# An antibody Fv against an HMA domain-containing protein

The target was an HMA domain-containing protein from Pseudomonadota: MTTLTIPDMHCGKCRASVEAALRGLEQVRDVCFDAEARLAHVIGDASDPTLIAVLNDIGFDAQIQP

The starting Fv, numbered sequentially along each chain, was: VH: QVQLVESGGGVVQPGGSLRLSCAASGFTFSKHAMHWVRQVPGKGLEWVAIIMRNGKNKYYADSVQGRFTISRDNSKKTLFLRMNSLRAEDTAVYYCAKLPGLFSSENYWGQGTLVTVSS VL: DIQMTQSPSTLSASVGDRVTITCRASQGVRDSLAWYQQKPGKAPKLLIYKASSLDSGVPSRFSGSGSGTEFTLTITSLQPEDFATYYCQQYGNGITFGQGTKVEIK

Co-folded model of the target and the binder:
């Protein structure tokens, strides 16, 4: 499980866009959100750079939470 | 018209260092992750490194991890690769590139700059 | 992590031939697959992205197909300018290039 901090994920439409982008990766099996904390929990085998890059493609910066 | 122009290649001894630069124009540089890709003359392409658009997230191929540092200056539209502890197997043409992503079809390559590591 | 294997490594063909190059991924990448053409002394040029989408300005004799682990590049009527080396590249998980396929004059 990889946890991403996504500071600009402010609303339901933002979360929906982030979810759709992450689920577009074959190596992503599931995505769960903690909207108050601006977190996405990603289940699967997608690499960290791939997760961050797909969000960059749709205009969201993200960080891997240690 | 998009341009990526690499510079800083040359001949260096094993263990030496070089700093490559890539000047970008004709697109919104600060909105894209950028890559370095290398090619040993007469051989295939090898991905080297990526830097995300904010300059903070950086990832490397295992073969260069700990020796190479990618960086960018978005205000100057410039991508950099600092190469330390160079080895003979680092001899290649180095390309600055924007590569396709899941939601980005844009693809740009520079002309490449040759790095030769020899005694 | 995802290995890309192209076949054949070298292909001899004549102008007008139909040419097919294959690329196999060690893990599924859905349609996150690009094809490049490279001529000696030049940077790679994108032909196809998302497995089958033609990049702007690429002639319609080029086509891509496949998904998951198996992909093909087809040139339906080889032209003199098509003698080059072709690379596949996956971007579904990390970035990996195939080893290349050289298309030579028969």
């Amino acid at each position: 499980m990889t946890t991403l901090t996504i500071p600009d994920m402010h609303c339901g439409k933002c979360r929906a866009s982030v979810e759709a982008a992450l689920r577009g990766l074959e190596q992503v099996r599931d995505v769960c959100f903690d909207a108050e904390a601006r977190l996405a929990h990603v289940i699967g085998d997608a690499s960290d750079p791939t997760l961050i890059a797909v969000l960059n493609d749709i205009g969201f910066d993200a960080q891997i939470q240690p | 018209q998009v341009q990526l122009v690499e510079s800083g290649g040359g001949v260096v001894q094993p263990g030496g260092s070089l700093r490559l630069s890539c000047a970008a124009s004709g697109f919104t540089f600060s909105k894209h992750a950028m890559h370095w890709v290398r090619q040993v003359p007469g051989k295939g392409l090898e991905w080297v490194a990526i830097i995300m658009r904010n300059g903070k997230n950086k990832y490397y191929a295992d073969s260069v991890q700990g020796r190479f540092t990618i960086s960018r200056d978005n205000s100057k539209k410039t991508l950099f690769l600092r190469m330390n502890s160079l080895r003979a197997e680092d001899t290649a043409v180095y390309y600055c590139a924007k590569l396709p992503g899941l939601f980005s079809s844009e693809n740009y390559w520079g002309q490449g700059t040759l790095v030769t590591v020899s005694s | 992590d995802i290995q890309m294997t192209q076949s054949p490594s070298t292909l001899s063909a004549s102008v007008g031939d139909r040419v097919t190059i294959t690329c196999r991924a060690s893990q599924g990448v859905r349609d996150s697959l690009a094809w490049y053409q490279q001529k000696p002394g030049k940077a790679p040029k994108l032909l196809i992205y998302k497995a089958s989408s033609l990049d702007s300005g690429v002639p319609s004799r080029f086509s891509g197909s496949g998904s998951g682990t198996e992909f093909t590049l087809t040139i339906t009527s080889l032209q003199p300018e098509d003698f080059a080396t072709y690379y596949c590249q996956q971007y579904g998980n990390g970035i990996t290039f195939g080893q290349g396929t050289k298309v030579e004059i028969k």

All structures and outcomes here came from computational prediction, not laboratory measurement.

## Light CDR3 and the heavy loops

The first design carried light N93H. Asn93 had packed against target Gln27 and Ala46 and hydrogen-bonded to Ser47 and the backbones of Asp45 and Ser47. Compared with the starting Fv, the variant showed a large loss of predicted affinity and was dropped. It could not be placed confidently on the target, perhaps because a ring could not reproduce the small amide's bonding geometry.

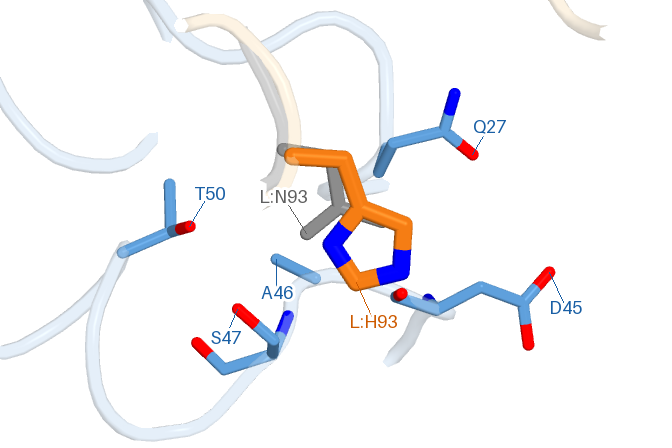
Light N93H laid onto the earlier pose near target Gln27, Asp45 and Ser47, with the old side chain gray, the new one orange and target residues blue. The close-ups each come from a single predicted structure, whose polar contacts are dashed; the text goes by what most predictions agree on, which may be fewer bonds.

Heavy R53H replaced a CDR2 arginine that had hydrogen-bonded and packed with target Asn56 and Gly59 and formed a salt bridge with Asp61. In predicted binding, it was a large improvement and became the running best. His53 hydrogen-bonded to target Asn56 and Asp61, while heavy Leu102 gained contact with target Leu25 but lost its backbone bond to Asp57. These exchanges did not clearly explain the gain.

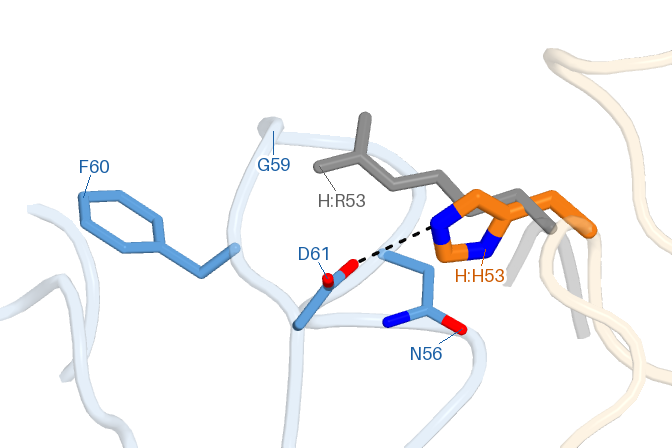
Heavy R53H beside target Asn56, Gly59 and Asp61.

Heavy L102A shortened a CDR3 side chain that had rested on target Gly24, Leu25 and Val54. The substitution strongly disfavored predicted binding and was discarded. Ala102 made a backbone hydrogen bond to target Asp57 but lost the packing, and light Arg30 lost its bond to target Arg23. One polar contact apparently could not repay the lost hydrophobic burial.

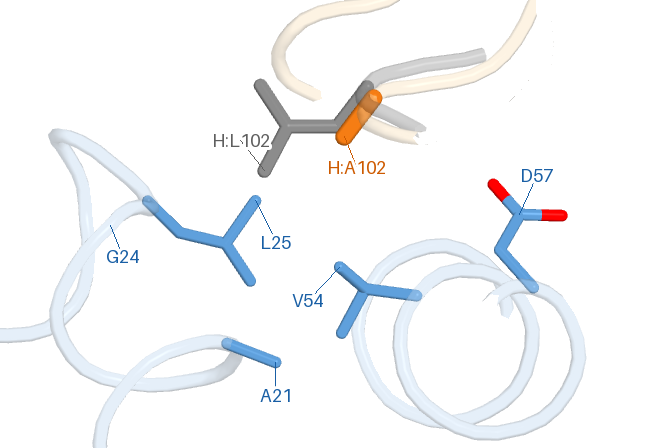
Heavy L102A with target Gly24, Leu25, Val54 and Asp57.

Next came heavy N57D in CDR2, where Asn57 had packed on target Ile52 and, in the running best, hydrogen-bonded to Gln63. Predicted binding was weaker, so asparagine stayed. Asp57 of the heavy chain kept the packing but lost the bond, probably because a carboxylate cannot donate hydrogen bonds as an amide does.

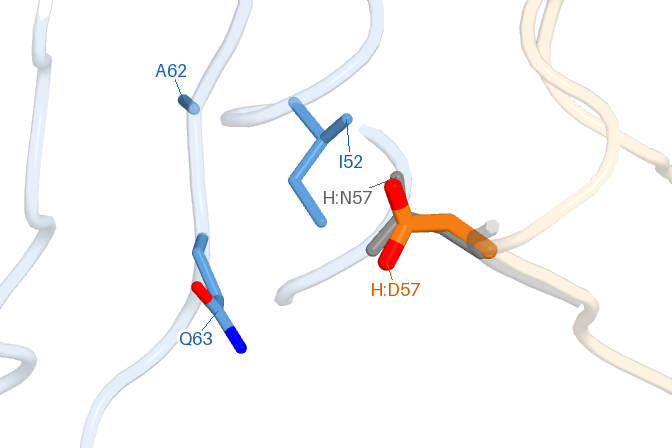
Heavy N57D near target Ile52, Ala62 and Gln63.

Heavy F103M removed a CDR3 ring that had contacted target Ala21, Val54, Asp57 and Ile58. Against the running best, modelled affinity fell sharply, and the substitution was not kept. Met103 still touched target Asp57 and Ile58, adding a backbone bond to the former, but missed Ala21 and Val54. A narrow, flexible chain seemed unable to cover the patch between these helices.

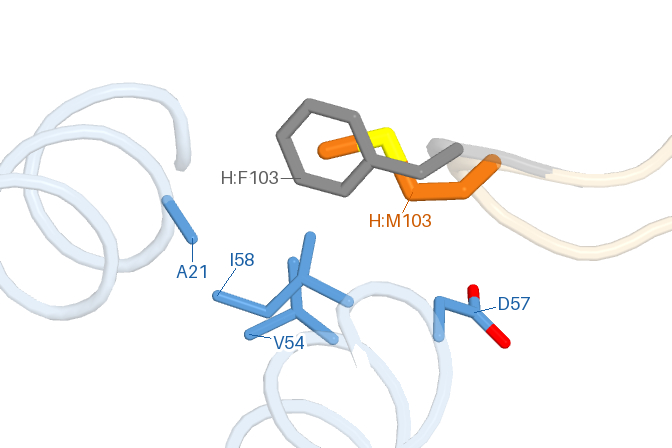
Heavy F103M among target Ala21, Val54, Asp57 and Ile58.

Heavy N57Q lengthened the amide side chain that had contacted target Ile52 and Gln63. It was a predicted improvement and joined heavy His53 in the running best. Gln57 still packed on target Ile52 but now hydrogen-bonded to the backbone of Ala62. The extra methylene likely let it reach a partner less mobile than a side chain.

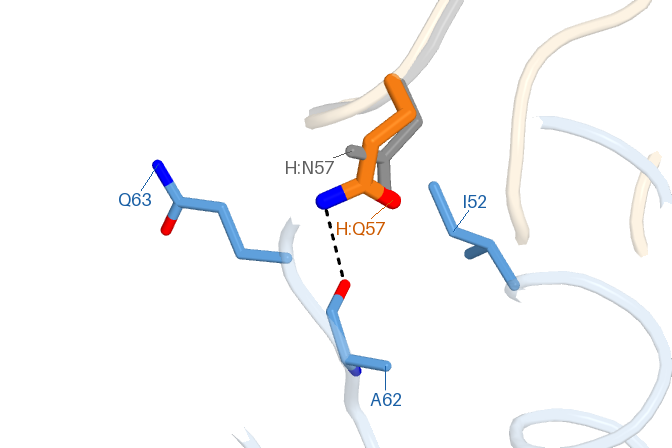
Heavy N57Q with target Ile52, Ala62 and Gln63.

## Light CDR1 and heavy CDR3

Light V29R altered a residue that had only grazed target Glu26. It strongly disfavored binding in the prediction and was set aside. Arg29 made no salt bridge with that glutamate, and neighboring light Gly28 lost its backbone bond to target Gln27. Position 29 often anchors CDR1 by pointing inward, so arginine may have disturbed the loop.

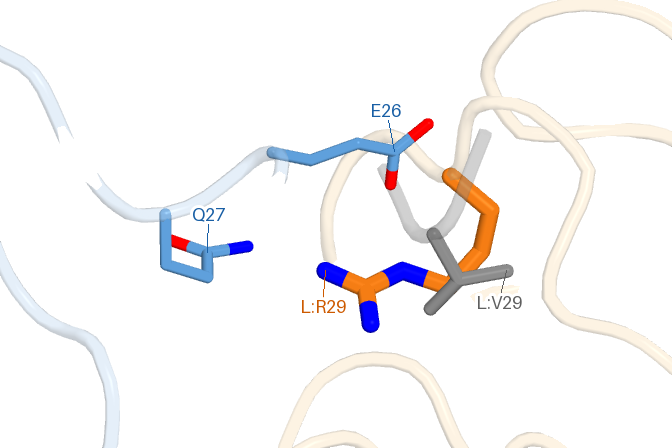
Light V29R beside target Glu26 and Gln27.

In heavy S104P, the original serine had barely reached target Asp57. Computed binding was weaker than that of the running best, and serine remained. Pro104 made no steady contact. Heavy Leu102 regained its backbone bond to target Asp57 but left Gly24, and heavy Phe103 left target Ala21. Proline's constrained backbone probably shifted both hydrophobic neighbors.

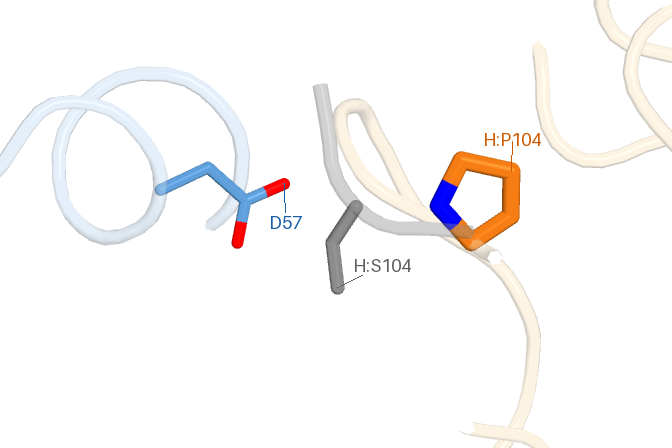
Heavy S104P near target Asp57.

## Heavy CDR2 and light CDR3

Heavy Q57F put an aromatic ring where glutamine had packed on target Ile52 and bonded to the Ala62 backbone. Relative to the running best, the design showed a large predicted loss of affinity and was dropped. No reliable pose emerged. Phenylalanine may have been too bulky, and could not supply the side-chain hydrogen bond.

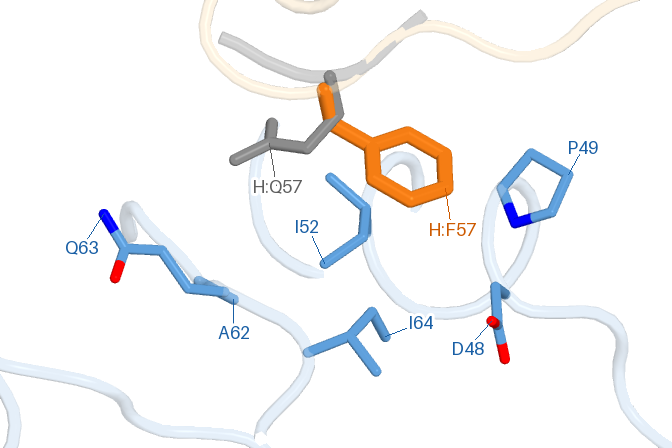
Heavy Q57F with target Pro49, Ile52, Ala62 and Gln63.

Heavy H53R restored arginine, now alongside heavy Gln57, in place of the histidine that had bonded to target Asn56 and Asp61. In predicted binding, this was a step forward, giving a new running best. Arg53 recovered its Asp61 salt bridge and Gly59 contacts. Heavy Asn54 also packed on target Asp61, while heavy Leu102 and Ser104 engaged target Asp57. Since the opposite substitution had helped earlier, the preference may have depended on heavy position 57, or reflected variability in the predictions.

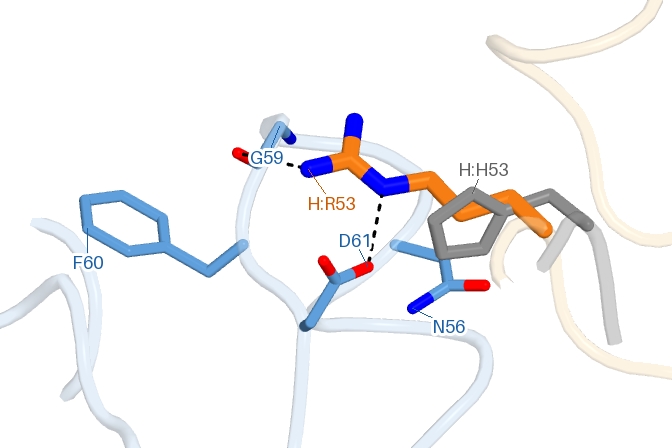
Heavy H53R beside target Asn56, Gly59 and Asp61.

Light G92N added a side chain in CDR3 where glycine had lain loosely against target Leu25, Gln27 and Thr50. It heavily disfavored modelled binding and was not retained. Asn92 made only glancing contacts, light Val29 lost a backbone bond to target Glu26, and heavy Ser104 left target Asp57. The loop may have needed glycine's small size or backbone freedom.

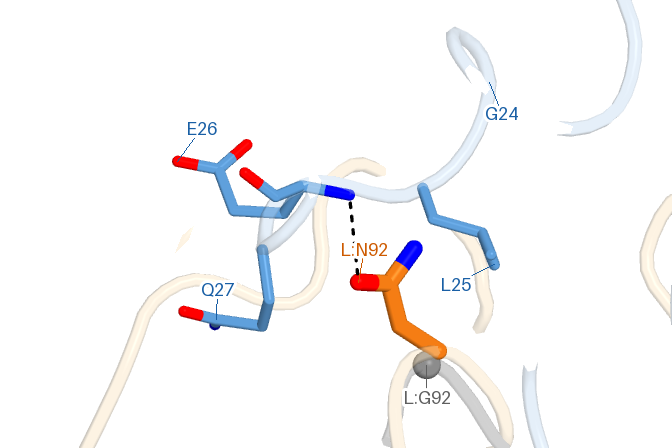
Light G92N near target Leu25, Glu26 and Gln27.

Heavy M52V exchanged a methionine that had spanned target Pro49, Ile52 and Ala53. Predicted binding was much weaker than that of the running best, so methionine stayed. Val52 reached only Ile52, probably being too short to lie along the helix. A new contact between heavy Gln57 and target Gln63 evidently did not compensate.

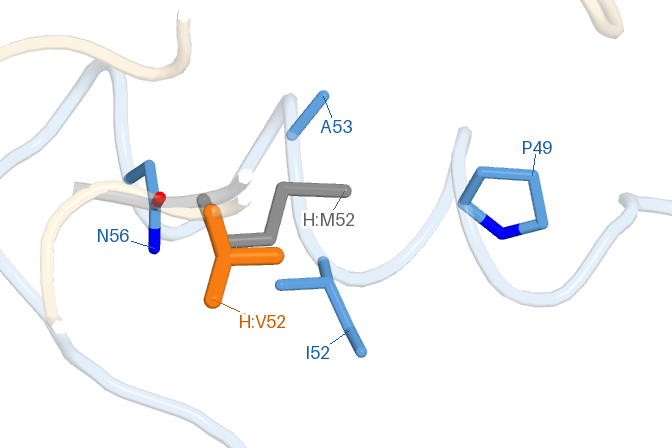
Heavy M52V with target Pro49, Ile52 and Ala53.

## The heavy-chain rim

Heavy S104G removed a side chain that now packed against target Asp57. Compared with the running best, predicted affinity was essentially unchanged, and serine was kept. Gly104 only brushed the aspartate, suggesting that this contact mattered little and that proline's earlier cost had come from backbone constraint.

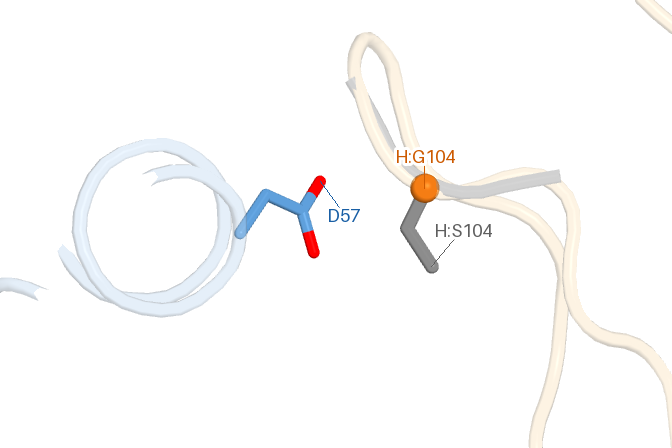
Heavy S104G near target Asp57.

Heavy Q57L replaced the glutamine contacting target Ile52 and Ala62 with a nonpolar residue of similar size. It was a large step backward in computed binding and was discarded. As with phenylalanine, no confident pose was found, which suggested that the missing amide mattered more than bulk alone.

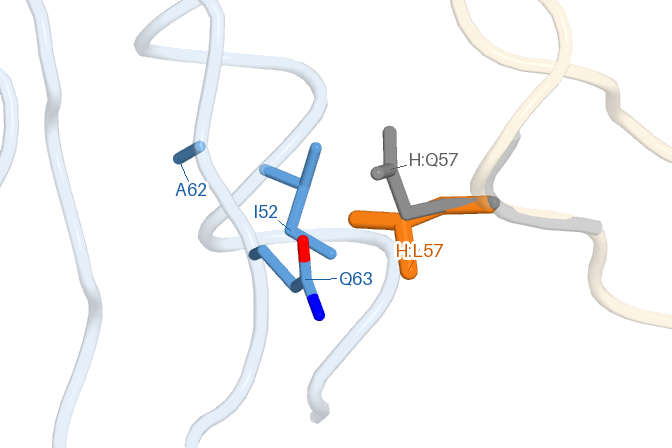
Heavy Q57L laid onto the earlier pose near target Ile52, Ala62 and Gln63.

Heavy A33T enlarged a CDR1 residue that had scarcely touched target Asn56. Its predicted influence on binding was about neutral, and it was not adopted. Thr33 packed on target Ala53 and Asn56, but heavy Leu102 lost its backbone bond to target Asp57, so the effects may have cancelled.

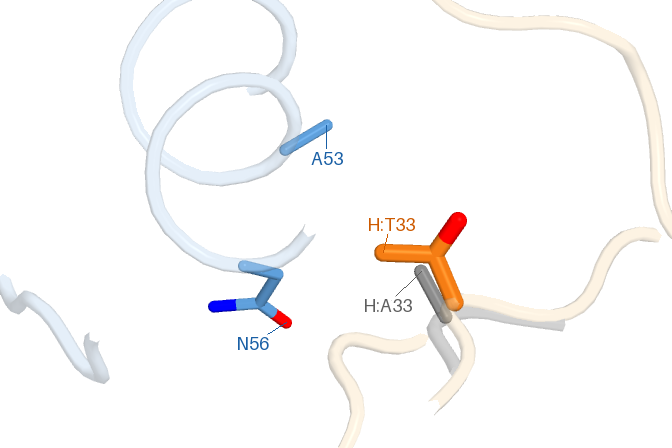
Heavy A33T beside target Ala53 and Asn56.

## The whole interface

The best design overall differed from the start only by heavy N57Q, yet had far stronger predicted binding and a confidently modelled interface: VH: QVQLVESGGGVVQPGGSLRLSCAASGFTFSKHAMHWVRQVPGKGLEWVAIIMRNGKQKYYADSVQGRFTISRDNSKKTLFLRMNSLRAEDTAVYYCAKLPGLFSSENYWGQGTLVTVSS VL: DIQMTQSPSTLSASVGDRVTITCRASQGVRDSLAWYQQKPGKAPKLLIYKASSLDSGVPSRFSGSGSGTEFTLTITSLQPEDFATYYCQQYGNGITFGQGTKVEIK

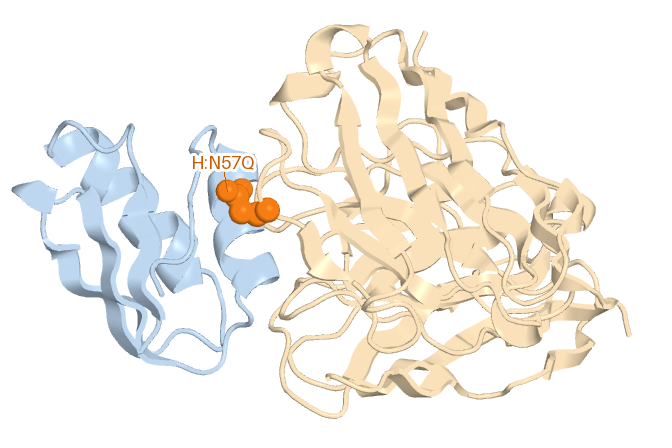
The final complex, with the target pale blue, the binder pale orange and the substituted heavy Gln57 side chain as orange spheres.

The predictions favored substantial hydrophobic side chains on the target's helices: heavy Met52 along Pro49, Ile52 and Ala53, heavy Leu102 over Gly24, Leu25 and Val54, and heavy Phe103 against Ala21, Val54 and Ile58. Each smaller or slimmer replacement was costly.

Around this core, they favored well-placed hydrogen-bond donors. Heavy position 57 did best with a long, neutral amide reaching the target Ala62 backbone, and poorly with acidic or nonpolar residues. Alongside it, heavy position 53 preferred arginine facing target Asp61, although histidine had led in the Asn57 background. Light Asn93 suited the target's Asp45–Ser47 stretch.

Heavy positions 33 and 104 tolerated modest changes without gain. The predictions argued against proline at heavy 104 and against the bulkier residues tried at light 29, 92 and 93, where the loops met the target largely through backbone hydrogen bonds.